Side-chain changes in a minibinder against MraZ

The target, the transcriptional regulator MraZ from Planctomycetaceae: MPLTGTFQRSLDDKQRLSLPKSFRDELVSEEAPELFLAPETDQSLSLFSADTFNRRAQRLEQDPAVQGRAKNYLRLYYSQAEQVEPDSQGRIRVPERLLKFAGVSQDVVLLGVNDHVELWDRARWESFLSEHSPAFDRLVSEAFS

The starting binder, 63 residues long: MKYSKAQQARIDKAFDVLDAAFDALMPNGELDVENNDQELQFAFLTALAHLENTVEKFRKENQ

In silico complex, binder last:
Amino acid sequence: MPLTGTFQRSLDDKQRLSLPKSFRDELVSEEAPELFLAPETDQSLSLFSADTFNRRAQRLEQDPAVQGRAKNYLRLYYSQAEQVEPDSQGRIRVPERLLKFAGVSQDVVLLGVNDHVELWDRARWESFLSEHSPAFDRLVSEAFS
Amino acid sequence: MKYSKAQQARIDKAFDVLDAAFDALMPNGELDVENNDQELQFAFLTALAHLENTVEKFRKENQ
């Protein structure tokens, strides 16, 4: 099932956030309960299931159009990911290095983006929306509140 | 799988940005393991993510 939807969450004092049930149901499996957090282009984070993370890495290793230095850089990208696993209450702990990268203070937005979840600092997400779709941003901001 | 001319140009541009960011982290051809410039590290990580996203996007477009 494609991952969709937008959810607001807050980090607790141990830097954990509760994953929405719909996201946990799609991302976590008994065979591969671990998830992977990695940097994203807009100073957000991507949260992958183990299957999606491994599939992307394997396809890169096998892509004949990606050679030499590009392949080494993409290997480096995957090495920057951090493994996380939801606890018994469905919470993940976000490593401090990745929180600093994403500029996250406390309030976050989780976005379902087809095959993965994006994690954004809430204020930065709202700023991003206002830059790209002012009318749409107003509707989204009200829904997030 | 073969990328189109336009797709390859976009991949090459993403790669050039990444090369520039990587060179900034290694000003003398060696990694500065004591470099505390967090902004530079974040720029490099962003460029890495951009390259991966670009390749993945075009893979999906080409099946």

The site on MraZ was mostly helical. It offered nonpolar and aromatic side chains (Leu60, Ala70, Tyr73, Leu74, Leu76, Tyr77, Phe101) alongside polar and basic ones (Arg56, Arg59, Arg69, Asn72, Ser79, Gln80, Lys100). It also included the stretch from Pro39 to Gln43 and a loop from Asp63 to Val66. The binder consisted of two helices joined by a loop. None of these binders was made or assayed; structures and outcomes alike were computed.

Each mutant was built on, and compared with, the best design so far, called the template. The first template was the starting binder, which could not be placed reliably on the target.

1. R59E reversed the charge of binder Arg59, near the end of helix 2, whose contacts were unknown. The change was predicted to weaken binding and was dropped. The mutant could not be placed reliably either, so no contact explained the loss.

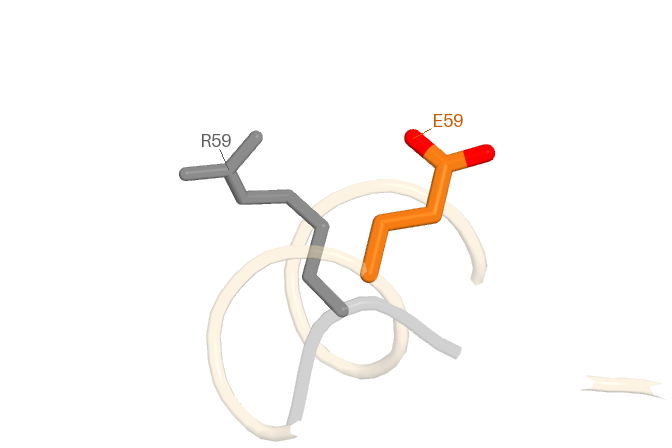
R59E, with the old binder overlaid on the new pose, the old side chain gray and the new one orange; target residues, blue in the close-ups, were too distant to draw here. The close-ups each come from a single predicted structure, whose polar contacts are dashed; the text counts only contacts that most of the models share.

2. F15D and R59D put aspartates in place of binder Phe15 in helix 1 and Arg59 in helix 2, neither of which had assignable contacts. Per the model, binding moved downward relative to the template, which stayed as it was. The pose remained uncertain, and the effects of the two changes could not be separated.

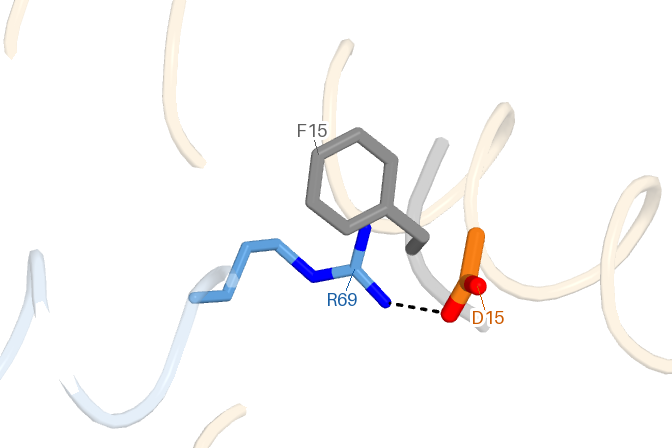
F15D with target Arg69, the old binder overlaid on the new pose.

3. Y3S and F44L removed two aromatic rings from the binder, one in the N-terminal loop and one in helix 2, both without known partners. Weaker binding was computed for the pair, and it was set aside. With no dependable pose, the cause stayed open.

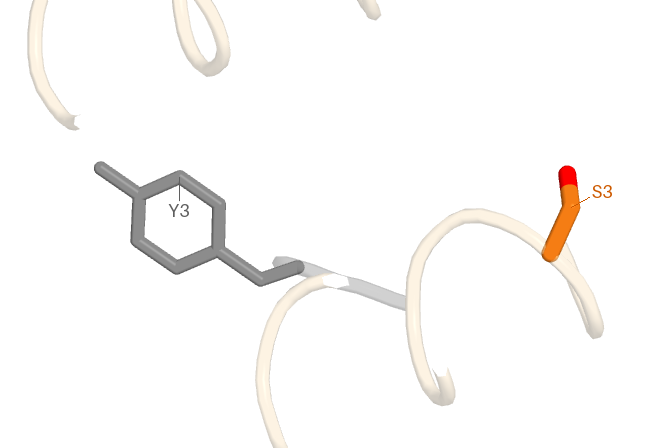
Y3S, the old binder overlaid on the new pose, with no target residue near enough to draw.

4. L48I exchanged binder Leu48 in helix 2, its contacts likewise unknown, for its beta-branched isomer. The change had little or no effect on predicted binding and was not kept. The binder still had no well-defined position on MraZ.

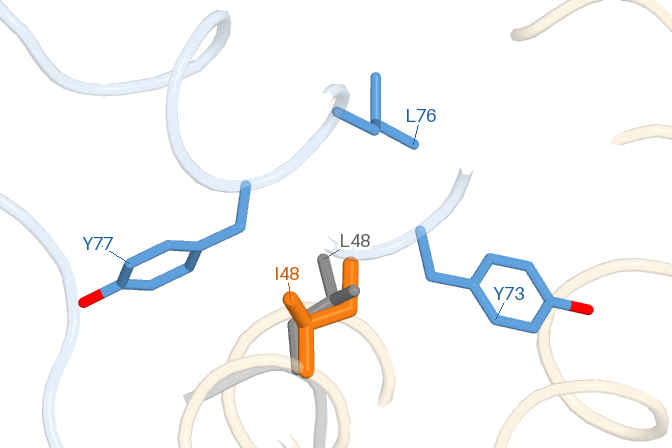
L48I with target Tyr73, Leu76 and Tyr77.

5. F42Q replaced the ring of binder Phe42 in helix 2, which had no established partner, with a polar amide. Modelled binding moved sharply upward, and this mutant became the template. The binder now took a well-defined pose, with Gln42 hydrogen bonded to the backbone of target Glu40, Asp42 and Gln43 and resting against Thr41 and Gln43. Exposed backbone groups need polar partners when they are covered. An amide can both donate and accept hydrogen bonds, which probably let it suit this stretch where a phenyl ring could not.

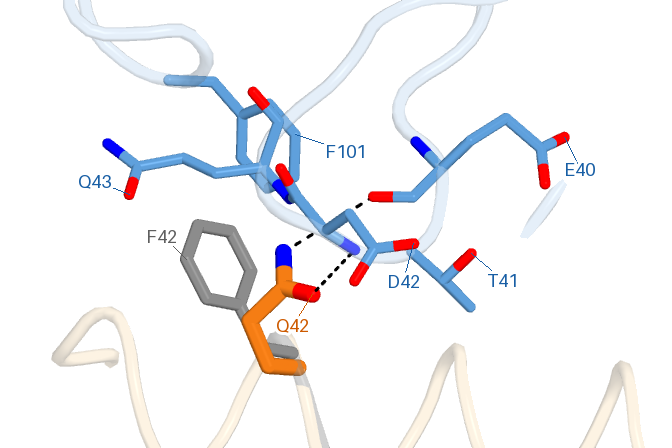
F42Q with target Glu40, Thr41, Asp42, Gln43 and Phe101, the old binder overlaid on the new pose.

6. A49R lengthened binder Ala49 in helix 2, which had only grazed target Thr41. Tighter binding was computed, and the change was carried forward. Arg49 reached target Glu40 and formed a salt bridge. It also came near the like charge of target Arg56, but the attraction apparently outweighed that repulsion.

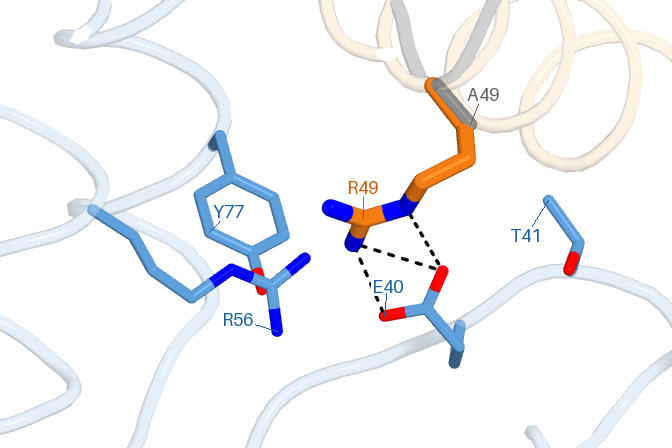
A49R with target Glu40, Thr41, Arg56 and Tyr77.

7. D19G and N36L came together. Binder Asp19 in helix 1 had hydrogen bonded to target Tyr73, while Asn36 in the connecting loop had no lasting contact. The pair improved predicted binding, and both changes entered the template. Gly19 scarcely met Tyr73, but Leu36 lay against target Gln80. The backbone of binder Val33 gained a hydrogen bond to Gln80, and binder Arg49 settled against target Tyr77. In exchange, binder Gln38 left target Gln43 and Phe101, and binder Gln42 lost its bond to the Glu40 backbone. Better anchoring of the loop was a plausible reason for the gain, though neither change was tried alone.

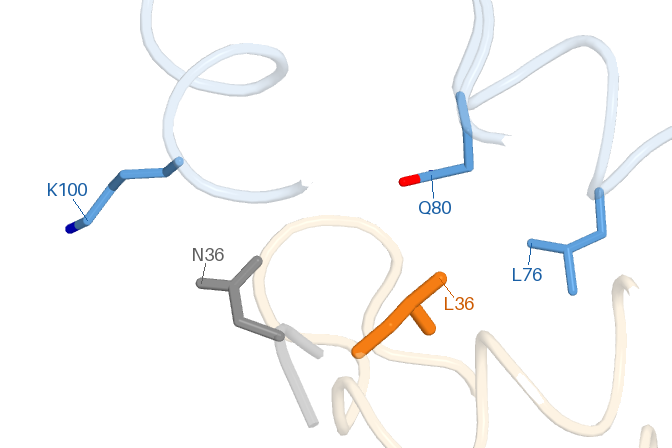
N36L with target Leu76, Gln80 and Lys100.

8. F15M and L45H altered both helices. Binder Phe15 had covered target Val66, Arg69, Ala70 and Tyr73, and binder Leu45 had sat among target Pro39, Glu40, Tyr77 and Phe101. Per the model, binding fell steeply, and the template was retained. Met15 kept only Arg69 and Ala70, and His45 lost Glu40. The binder loop let go of target Gln80 and binder Arg49 lost a hydrogen bond to Tyr77, although binder Gln8 and Leu51 gained contacts with target Ala65 and Leu60, respectively. A polar imidazole in largely nonpolar surroundings may have been costly, but the methionine could also have contributed.

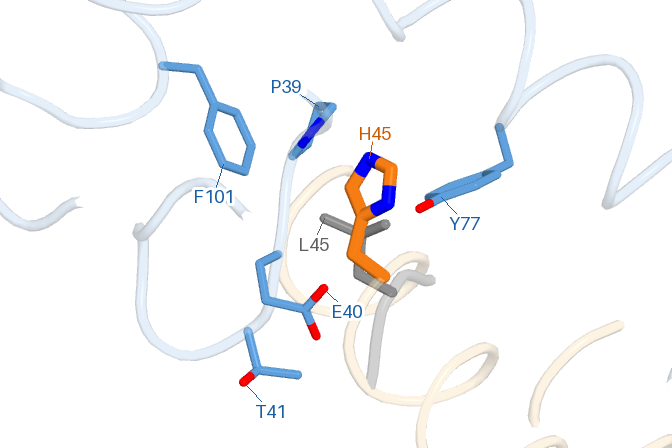
L45H with target Pro39, Glu40, Thr41, Tyr77 and Phe101.

9. M1W and V55K replaced the binder's first residue, which had brushed target Pro64, and Val55 in helix 2, which had rested on target Leu60 and Asp63. Much weaker binding was computed, and neither change was kept. Trp1 made only glancing contact, while Lys55 kept the valine's partners, added target Val66 and formed a salt bridge with Asp63. Binder Glu52 also reached Leu60. However, binder Arg49 lost target Tyr77, and binder Glu56 lost its salt bridge to target Arg59. The new ion pair seemingly did not repay the disturbance elsewhere.

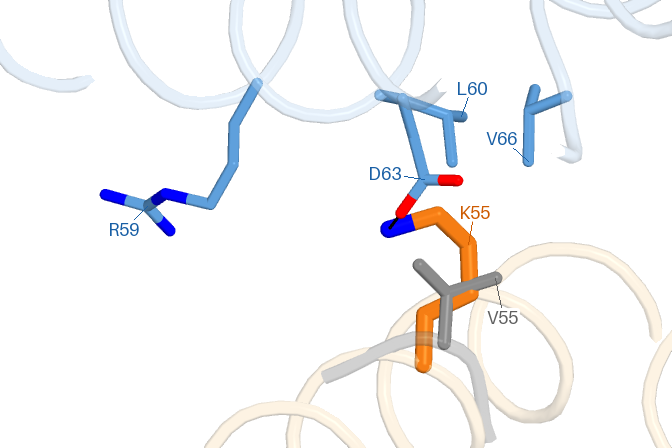
V55K with target Arg59, Leu60, Asp63 and Val66.

10. L48Q put an amide at binder Leu48, in the middle of helix 2, which had nestled against target Leu74 and Tyr77. The change greatly weakened predicted binding and was discarded. Gln48 touched target Tyr73 instead. Helix 1 rearranged its contacts too: binder Phe15 and Phe22 both lost Tyr73, and Phe15 lost Ala70, while Phe22 met target Arg75 and binder Gln8 met Ala65. The leucine probably served as a hydrophobic anchor that also kept neighboring contacts in register.

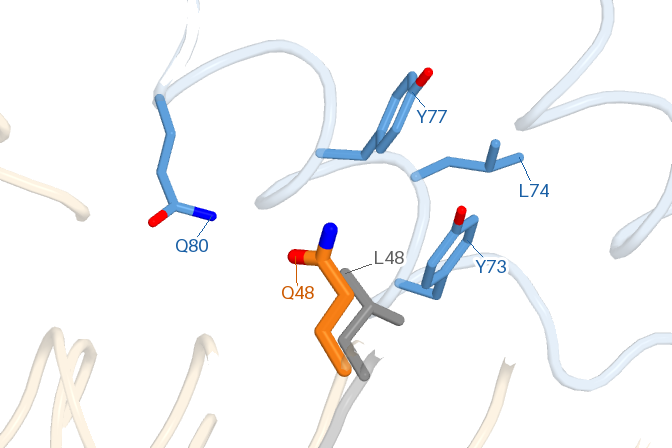
L48Q with target Tyr73, Leu74, Tyr77 and Gln80.

11. F15L substituted a smaller hydrophobic side chain for the helix 1 ring that lay across target Val66, Arg69, Ala70 and Tyr73. Modelled binding moved neither clearly up nor down, so Phe15 stayed. Leu15 held only Val66 and Arg69, while binder Gln8 engaged target Ala65 and binder Leu51 met target Leu60. These gains may have offset the losses; the ring itself appeared dispensable.

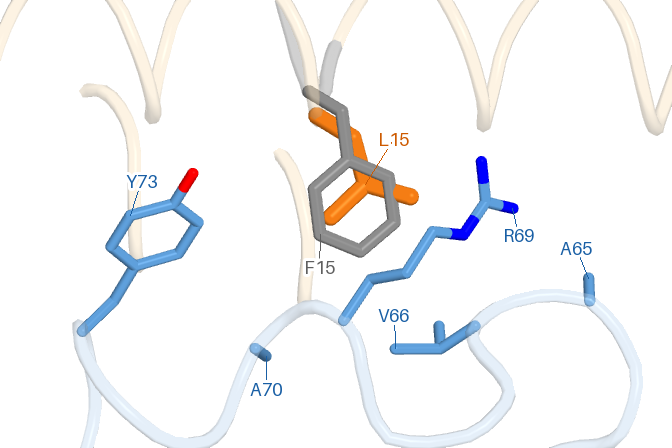
F15L with target Ala65, Val66, Arg69, Ala70 and Tyr73.

12. L18E introduced a negative charge at binder Leu18 in helix 1, which had leaned on target Tyr73. The calculation gave weaker binding, and the leucine was retained. Glu18 still touched Tyr73, so the contacts alone did not explain the result. One likely cost was stripping water from a carboxylate beside an aromatic ring.

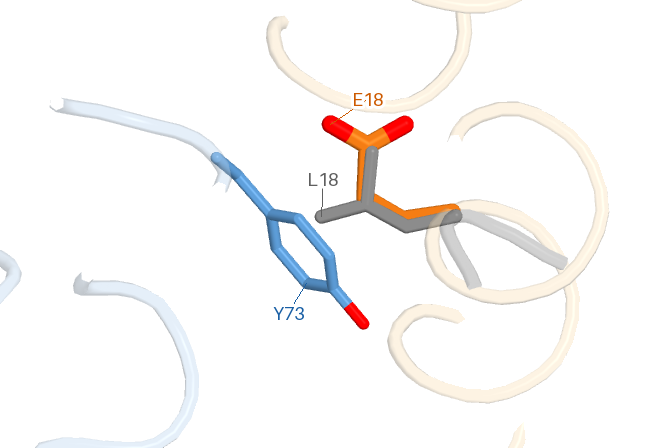
L18E with target Tyr73.

13. Q41M made binder Gln41, early in helix 2 and in contact with target Phe101, nonpolar. The change left predicted binding about the same and was not adopted. Met41 lay against target Leu76 and Gln80 instead, apparently trading one patch for another of similar worth.

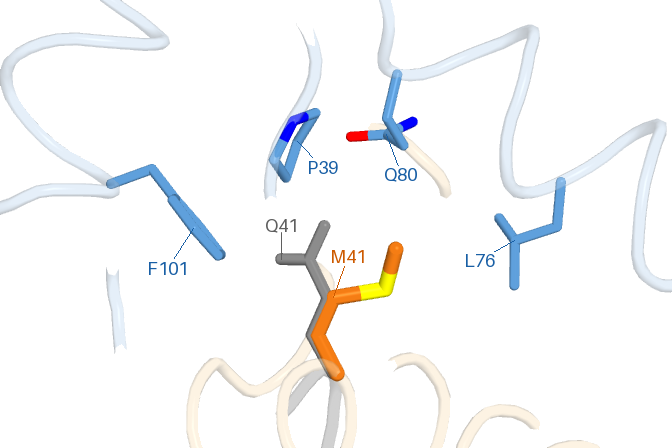
Q41M with target Pro39, Leu76, Gln80 and Phe101.

14. L18R placed a positive charge where binder Leu18 had met target Tyr73. Per the model, binding dropped far below that of the template, and the change was rejected. Arg18 stayed on Tyr73. Binder Val33 lost its backbone bond to target Gln80, which paired with binder Gln41 instead, and binder Gln8 touched target Ala65. Since both charges fared poorly at position 18, the surface there probably favored a nonpolar partner.

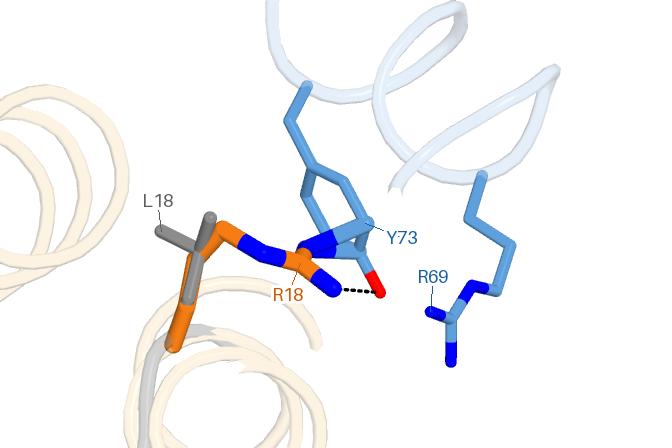
L18R with target Arg69 and Tyr73.

15. I11V trimmed one carbon from binder Ile11 in helix 1, which had touched target Ala65. Essentially unaltered binding was computed, and the template stood. Val11 kept that contact, and binder Gln8, Arg49 and Leu51 added packing with target Ala65, Glu40 and Leu60, respectively. The shorter side chain seemed sufficient for this small partner.

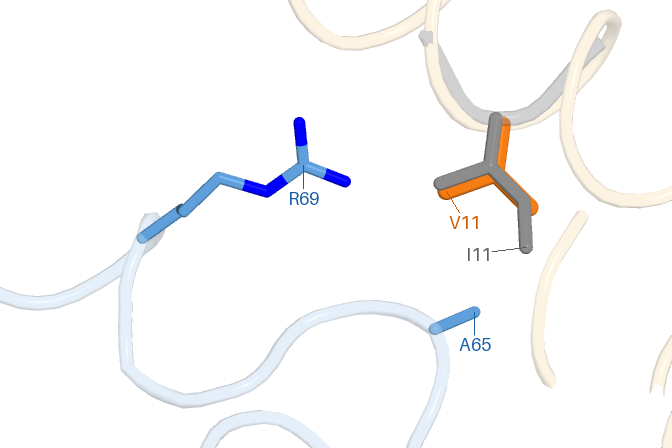
I11V with target Ala65 and Arg69.

16. F15W enlarged the ring of binder Phe15, which had spanned target Val66, Arg69, Ala70 and Tyr73. The change was predicted to weaken binding severely and was not kept. Trp15 retained all those partners and added a hydrogen bond to the backbone of target Ala65. Yet binder Asp12 lost its salt bridge to Arg69, and binder Val55 came off target Leu60. Given that leucine was tolerated here, the indole was probably too bulky to fit without displacing other contacts.

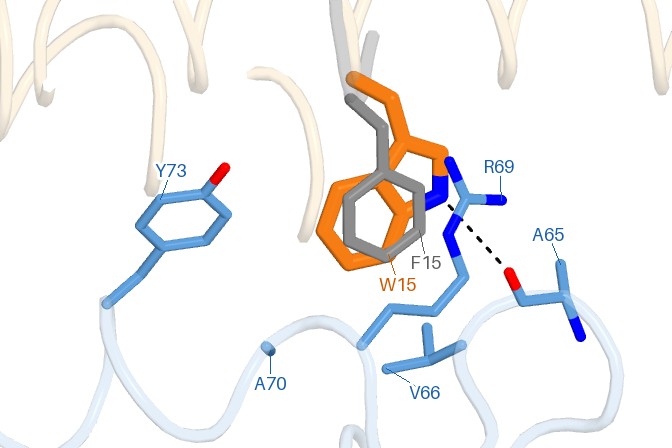
F15W with target Ala65, Val66, Arg69, Ala70 and Tyr73.

17. F22T and V55L shrank one side chain and enlarged another. Binder Phe22 in helix 1 had covered target Asn72, Tyr73 and Leu76, and binder Val55 had touched target Leu60 and Asp63. Modelled binding moved downward, so the template was unchanged. Thr22 kept only Tyr73, and Leu55 only Asp63. Binder Met26 reached Leu76, while binder Val33 met target Arg97 and ceded its hydrogen bond with Gln80 to binder Gln41. Lost hydrophobic packing at either changed position could have accounted for the decline.

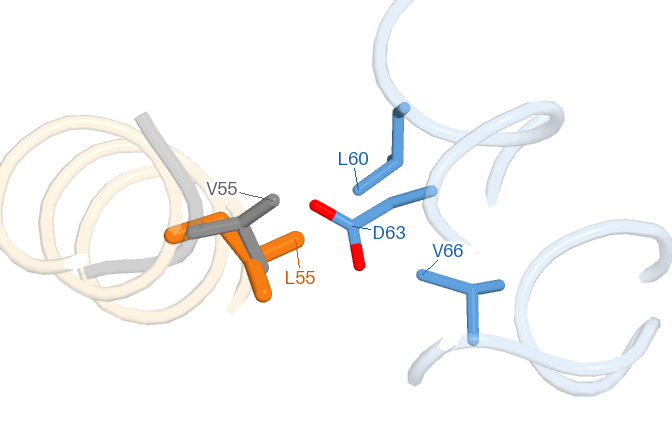
V55L with target Leu60, Asp63 and Val66.

18. E56D shortened binder Glu56 in helix 2, which had lain along target Arg59 and formed a salt bridge with it. Computed binding was about the same, and Glu56 remained. Asp56 gave up the packing but preserved the salt bridge, suggesting that the extra length mattered little as long as the charges could meet.

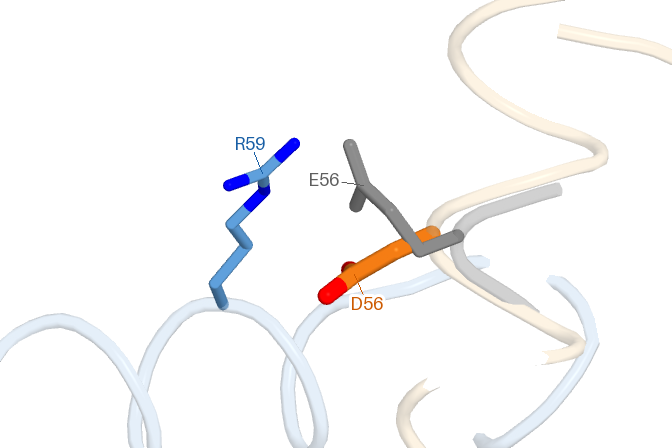
E56D with target Arg59.

19. L36I and V55E replaced binder Leu36, the loop residue against target Gln80, and binder Val55, next to target Leu60 and Asp63. The pair weakened predicted binding and was dropped. Ile36 hardly reached Gln80, and Glu55 kept both partners but brought its negative charge close to Asp63. Binder Ile11, Val33 and Glu56 lost their packing with target Ala65, hydrogen bond to Gln80 and salt bridge to Arg59, respectively. Binder Met26 did gain target Leu76, and binder Gln42 regained the Glu40 backbone. Charge repulsion, a loosened loop or both may have been responsible.

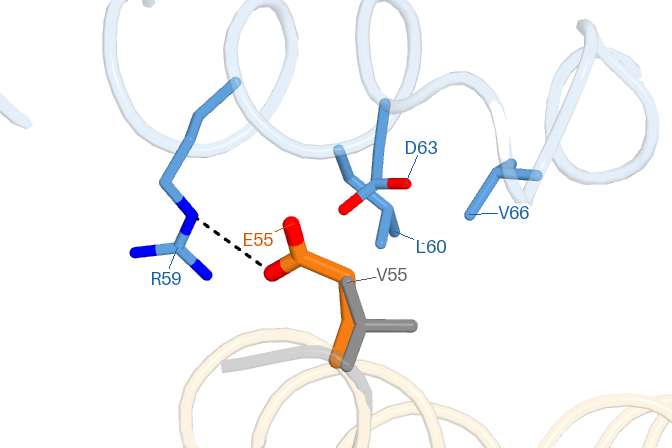
V55E with target Arg59, Leu60, Asp63 and Val66.

The best design overall was mutant 7, which carried D19G, N36L, F42Q and A49R. It was predicted to bind far better than the starting binder, through a confidently modelled interface.

Its sequence: MKYSKAQQARIDKAFDVLGAAFDALMPNGELDVENLDQELQQAFLTALRHLENTVEKFRKENQ

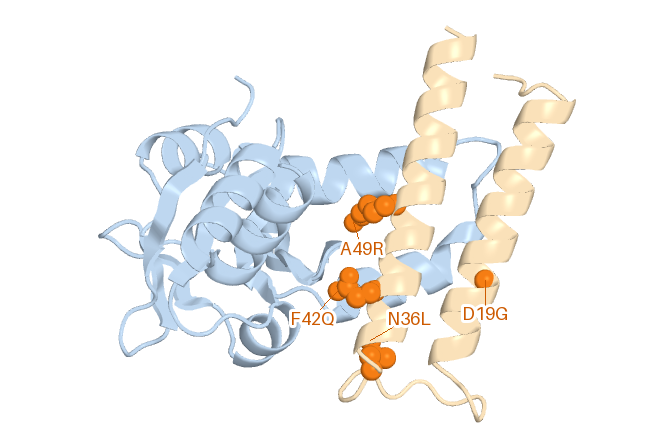
The final complex, with the target pale blue, the binder pale orange and the side chains that differ from the start as orange spheres.

Taken together, the predictions favored a hydrophobic center with matched polar groups around it. The largest gain came from glutamine at binder position 42, facing the target backbone at Asp42 and Gln43. In the center, the model preferred leucine to glutamine at 48, against target Leu74 and Tyr77, and leucine to either charge at 18, against target Tyr73. Position 15 accepted phenylalanine or leucine but not the bulk of tryptophan. Binder Phe22, Phe44, Leu45 and Val55 extended this nonpolar face, although each was changed only alongside another residue.

Around that center, the predictions favored arginine at binder position 49, paired with target Glu40, and Gly19 combined with Leu36, with the loop held against target Gln80. The best design also had binder Asp12, Glu52 and Glu56 opposite target Arg69, Arg56 and Arg59, and binder Tyr3 and Arg59 engaging target Asp63. Positions 11, 41 and 56 tolerated valine, methionine and aspartate, respectively. The model disfavored charged or polar side chains in the hydrophobic center, excess bulk at 15 and every mutant that replaced Val55. A new hydrogen bond or salt bridge did not ensure better predicted binding when established contacts were lost along with it.